# A minibinder interface on a DUF1217 domain

The target is a DUF1217 domain-containing protein from Hyphomicrobiales, and the sequence used may represent a single domain of it.

Target sequence: MVDTMTSYRLIASNMTRSLQRVSKEPLVERETAYYKENIGNVKSVDDFMADTRLFNYAMKAFGLEDMAYAKAFVRKILTEGVTDEDAMANKLTDKRYKEFATVFDFAGKGAQATQSTAAQQGVIDKYVRQTLEREAGSHNEGVRLALY

Starting binder, a 74-residue minibinder: VNFAKFTDDELQKLAGQLTDIIQITLHRKRAAAALKADPGDQALLRKVRSLENIIRLMNEALPRDIPRFQEKHA

The site comprises a target loop carrying D66, M67, Y69 and A70, the helix that follows from K71 through E80, and a neighbouring stretch from M88 to Y97. The binder meets it with its first and second helices. All structures and effects here come from a prediction model and its interface score, without confirmation by experiment. Each trial makes one replacement in the baseline, the best design up to that point.

## The nonpolar patch and the target loop

Trial 1 makes the replacement I54→V in the binder's second helix, where isoleucine rests against target F73, L92 and Y97. Computed binding goes up, and the variant becomes the baseline. Valine keeps the same partners, while binder H27 gains contact with target D66 and binder S50 with target D94. The smaller side chain may let the helices settle slightly differently, though the contacts do not establish this.

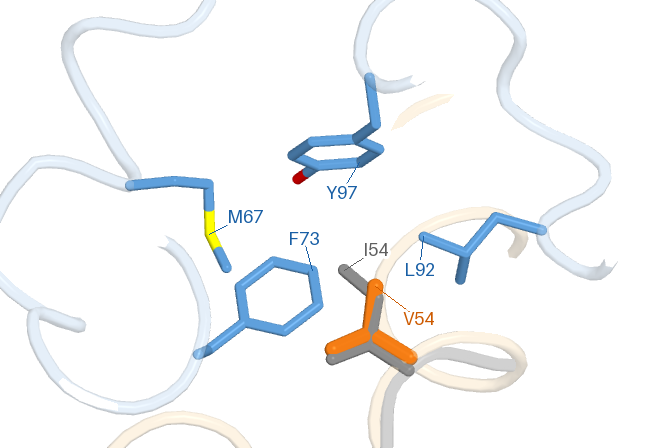
I54→V beside target M67, F73, L92 and Y97, with the old side chain in gray, the new one in orange and target residues in blue. Dashes in these pictures mark polar contacts in a single prediction; the text follows the consensus of the predictions, so the two can differ.

Trial 2, H27→W, concerns a first-helix histidine that lies against target D66 and Y69 and hydrogen-bonds to the tyrosine. The variant is expected to be a much weaker binder and is dropped. Tryptophan loses these interactions and touches target M67 instead, while binder D41 forms a salt bridge with target R144, outside the original site. The larger ring probably cannot reproduce the histidine's polar fit and shifts the binder.

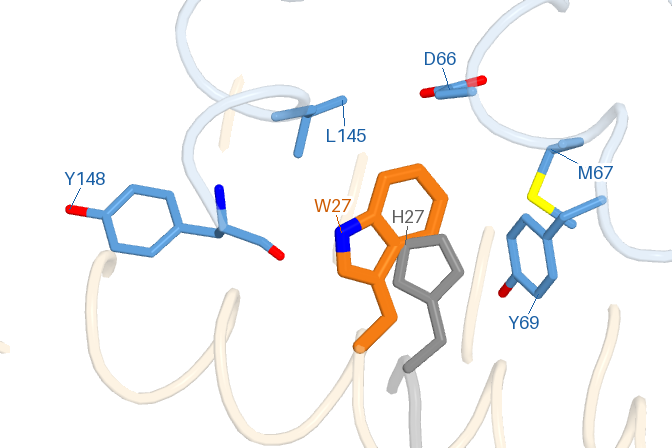
H27→W with target D66, M67, Y69, L145 and Y148.

## The edge near target A72 and K76

In trial 3, A61→L enlarges a second-helix residue that only grazes target K76 and M88. The design ranks about the same, so alanine stays. Leucine reaches K76 and binder L57 gains target M88, but binder H27 loses target D66. Added contact at this edge apparently brings no net benefit.

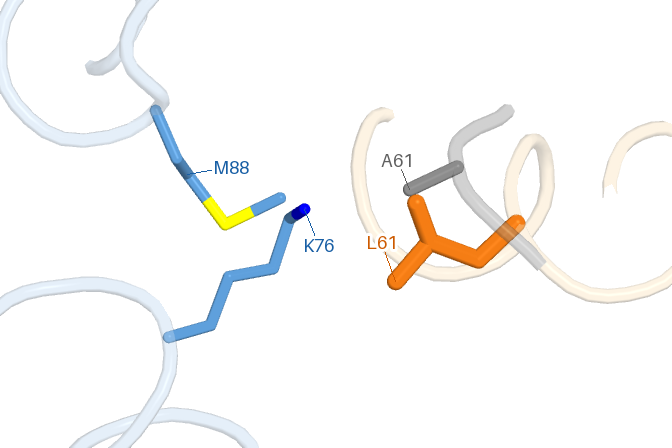
A61→L with target K76 and M88.

Trial 4 introduces Q17→V in the first helix, where glutamine has marginal contact with target A72. The variant is superior by the score and becomes the baseline, now carrying V17 and V54. Valine is just as marginal against A72, and the differences appear elsewhere. Binder D65 forms a salt bridge with target K76, although it also approaches the like-charged target E80. Binder H27 and K47 lose target D66, and binder S50 loses target D94. A small shift of the binder is plausible, but the local contact does not explain the gain.

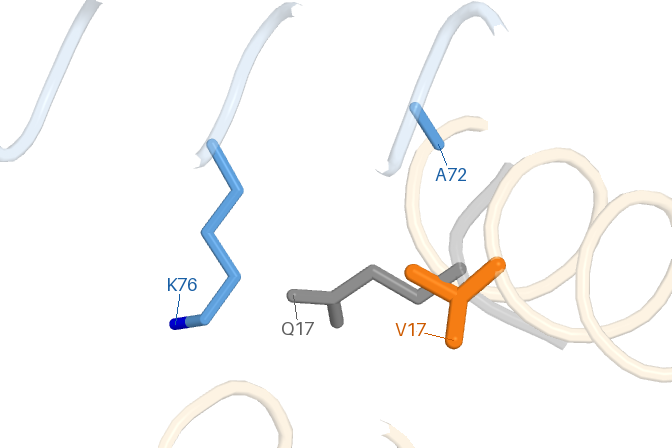
Q17→V with target A72 and K76.

## The contact face and the surrounding surface

Trial 5, V54→I, restores the original residue where valine now touches target F73 and L92. Computed binding is essentially unchanged, and valine is kept. Isoleucine additionally reaches target Y97. The advantage of valine in trial 1 therefore seems to depend on the rest of the sequence.

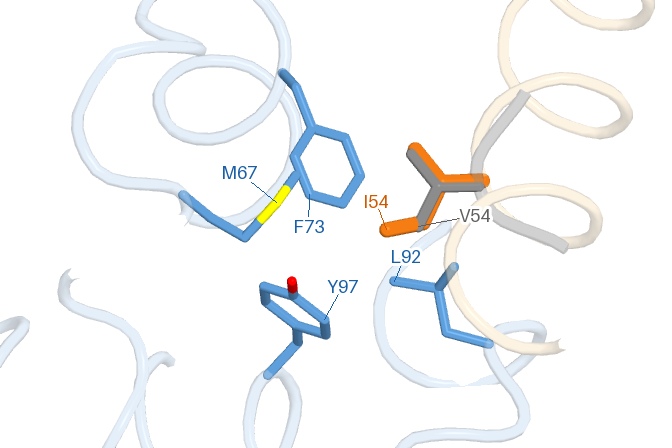
V54→I with target M67, F73, L92 and Y97.

In trial 6, Q23→R puts a positive charge in place of a first-helix glutamine that leans on target Y69. The variant ranks level with the baseline and is not adopted. Arginine keeps the tyrosine contact, presumably through its methylene groups. Binder H27 and K47 regain target D66, the latter by a salt bridge, without evident benefit.

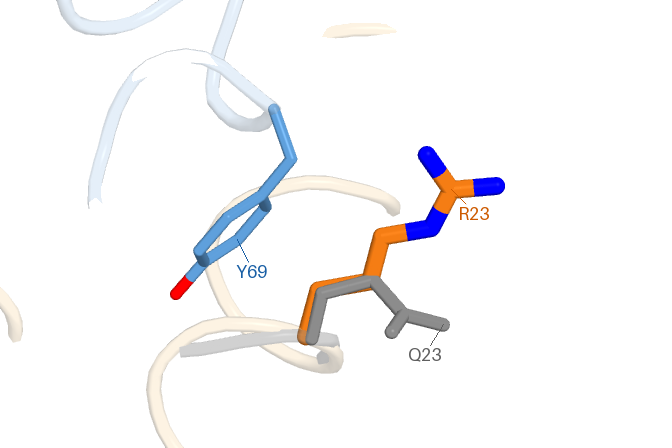
Q23→R with target Y69.

Trial 7 tests N59→T at a second-helix position with no lasting contact with the target. The score does not separate the two designs, and asparagine remains. Threonine also stays clear of the target, which probably explains the indifference. The salt bridge from binder K47 to target D66 appears again.

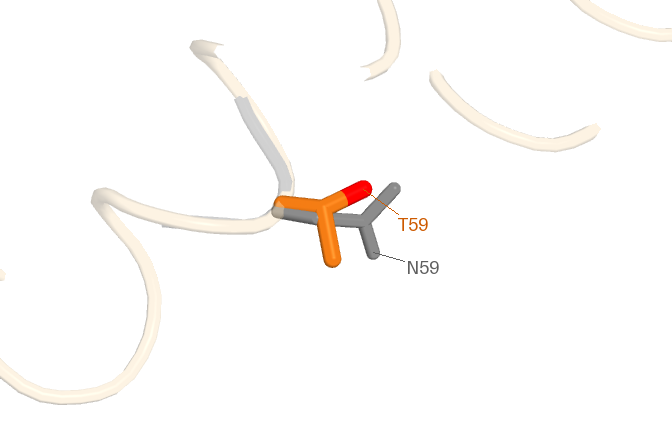
N59→T, with no target residue near enough to be drawn.

Trial 8, F69→Y, adds a hydroxyl to the binder's own residue 69, which sits in the third helix and does not engage the target. The variant is expected to bind about as well and is set aside. The tyrosine finds no partner on the target either. Binder K47 again pairs with target D66, so this bridge seems to come and go with little consequence.

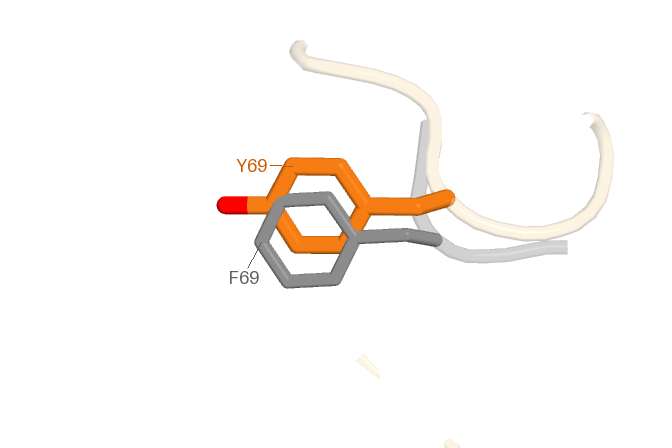
Binder F69→Y, with no target residue within drawing range.

Trial 9 applies Q23→E to the glutamine beside target Y69. Computed binding holds steady, and the baseline stands. Glutamate touches the same ring. Since neutral, positive and negative side chains fare alike, the contact probably depends little on the charge at the tip.

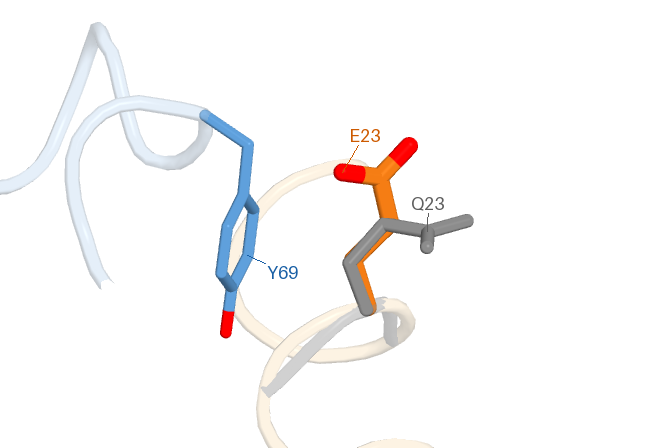
Q23→E with target Y69.

In trial 10, D38→N removes a charge from a binder loop that has no consistent contact with the target. The ranking hardly moves, and aspartate is retained. Asparagine makes no stable contact either, suggesting that this charge matters little to the interface.

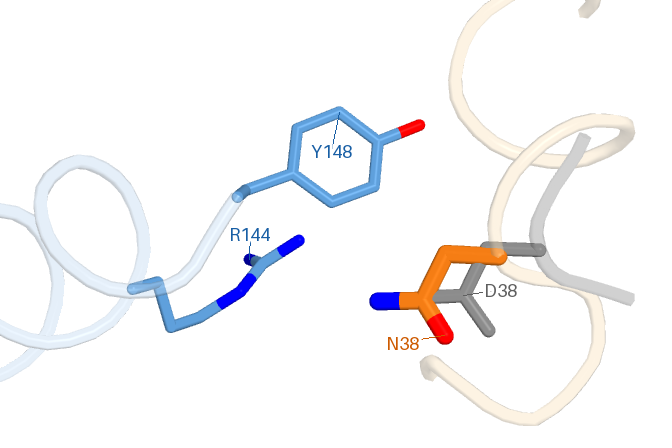
D38→N with target R144 and Y148.

Trial 11, V17→M, lengthens the side chain that brushes target A72. The variant is equivalent by the score, so valine stays. Methionine still only brushes A72, and binder K47 recovers its bridge to target D66. Position 17 may prefer a nonpolar residue to glutamine, with little regard for shape.

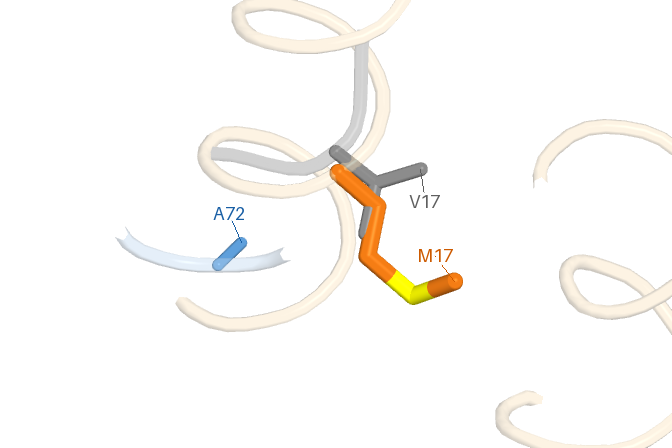
V17→M with target A72.

## Side chains facing target M67 to F73

Trial 12 makes I24→L in the first helix, where isoleucine fits against target M67, Y69 and A70. Computed binding stays about where it was, and the replacement is not kept. Leucine holds M67 and Y69 but loses A70, a contact that thus appears dispensable for this residue.

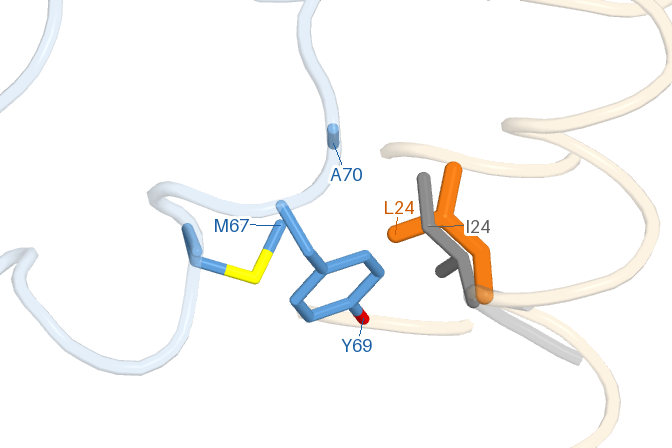
I24→L with target M67, Y69 and A70.

In trial 13, V54→A trims the side chain that meets target F73 and L92. The design ranks alongside the baseline, which keeps valine. Alanine touches only F73, and binder K47 bridges to target D66. Neighbouring residues probably cover enough of the nonpolar patch for size at position 54 to matter little.

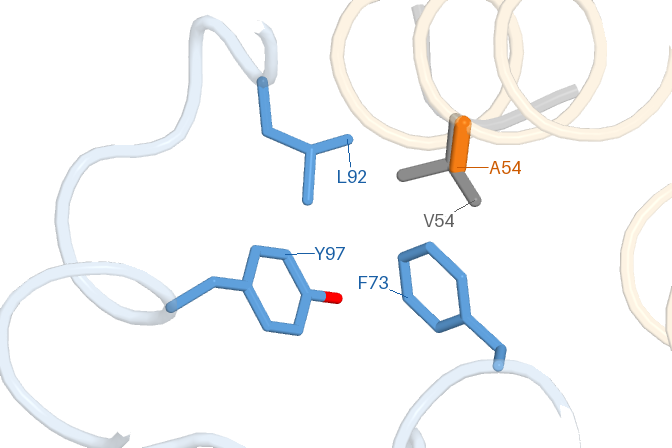
V54→A with target F73, L92 and Y97.

Trial 14, D20→K, reverses the charge of a first-helix aspartate that lies against target A70 and A72 and hydrogen-bonds to the backbone of target K71, A72 and F73. Computed binding goes down sharply, and the variant is discarded. The model cannot place this binder with confidence, so no new contacts can be assigned. Those target residues begin a helix, where exposed backbone NH groups and a partial positive charge suit a carboxylate. Aspartate likely caps this helix, which lysine cannot do.

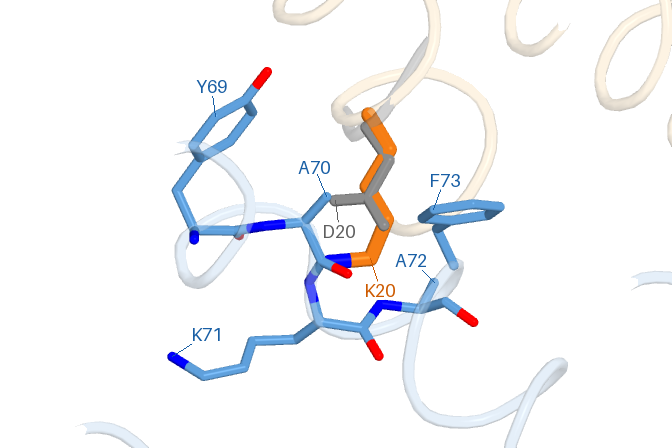
D20→K, laid onto the baseline's pose, with target Y69, A70, K71, A72 and F73.

Trial 15, I24→S, puts a small polar residue in place of the isoleucine touching target M67, Y69 and A70. The variant is expected to be neither a stronger nor a weaker binder, and isoleucine remains. Serine gives up the nonpolar packing and hydrogen-bonds to Y69, while binder V54 loses target L92. The new bond may compensate, or the packing at position 24 may contribute little.

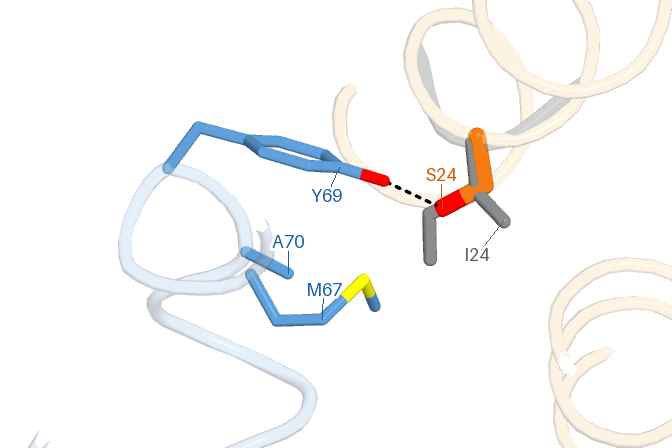
I24→S with target M67, Y69 and A70.

In trial 16, D20→L substitutes a nonpolar side chain of similar size for the aspartate bonded to the backbone of target K71 through F73. The variant is far inferior by the score and is dropped. Its predicted position on the target is again unreliable. Leucine carries no positive charge, so repulsion cannot account for both results at this position. The loss of the carboxylate and its hydrogen bonds is the likelier common cause.

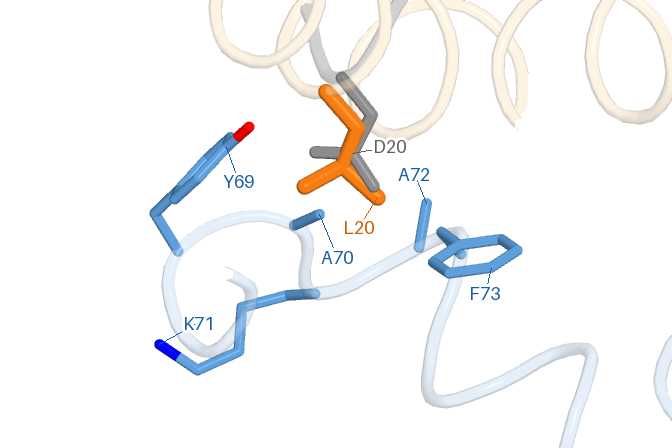
D20→L, superimposed on the baseline's pose, with target Y69, A70, K71, A72 and F73.

Trial 17 tries I24→M, a flexible alternative to the isoleucine against target M67, Y69 and A70. Computed binding shows no clear change, and the baseline is retained. Like leucine, methionine touches M67 and Y69 without A70. Together with serine, these variants suggest a permissive position.

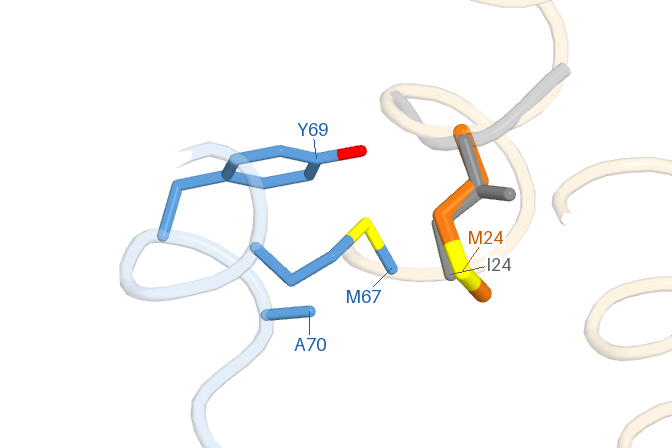
I24→M with target M67, Y69 and A70.

## The resulting interface

The best design overall carries Q17→V + I54→V. It ranks better than the starting binder, and its interface is predicted with confidence.

Final sequence: VNFAKFTDDELQKLAGVLTDIIQITLHRKRAAAALKADPGDQALLRKVRSLENVIRLMNEALPRDIPRFQEKHA

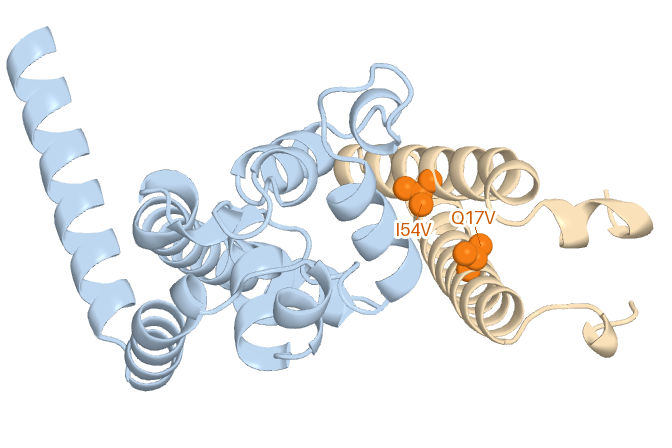
The final complex, with the target in pale blue, the binder in pale orange and the side chains that differ from the start as orange spheres.

The predictions favor, above all, an aspartate at binder position 20 to accept hydrogen bonds from the backbone of target K71, A72 and F73. They also favor histidine at position 27, packed against and hydrogen-bonded to target Y69. Lysine or leucine at 20 and tryptophan at 27 are the choices to avoid.

On the second helix, binder L51, V54, L57 and M58 cover the nonpolar surface formed by target M67, F73, M88 and L92. Around them, binder N53 hydrogen-bonds to target T93, binder S50 to target D94, and binder D65 pairs with target K76. Of these binder positions only 54 is varied, so the importance of the others is inferred from the modelled structure alone.

Elsewhere the predictions allow more freedom. Position 54 accepts alanine, valine or isoleucine once V17 is present, and position 17 does better with valine than glutamine while accepting methionine equally. Position 23 tolerates either charge, and position 24 takes several nonpolar residues or serine. Extra bulk at 61 and a salt bridge to target D66 bring no clear computed gain.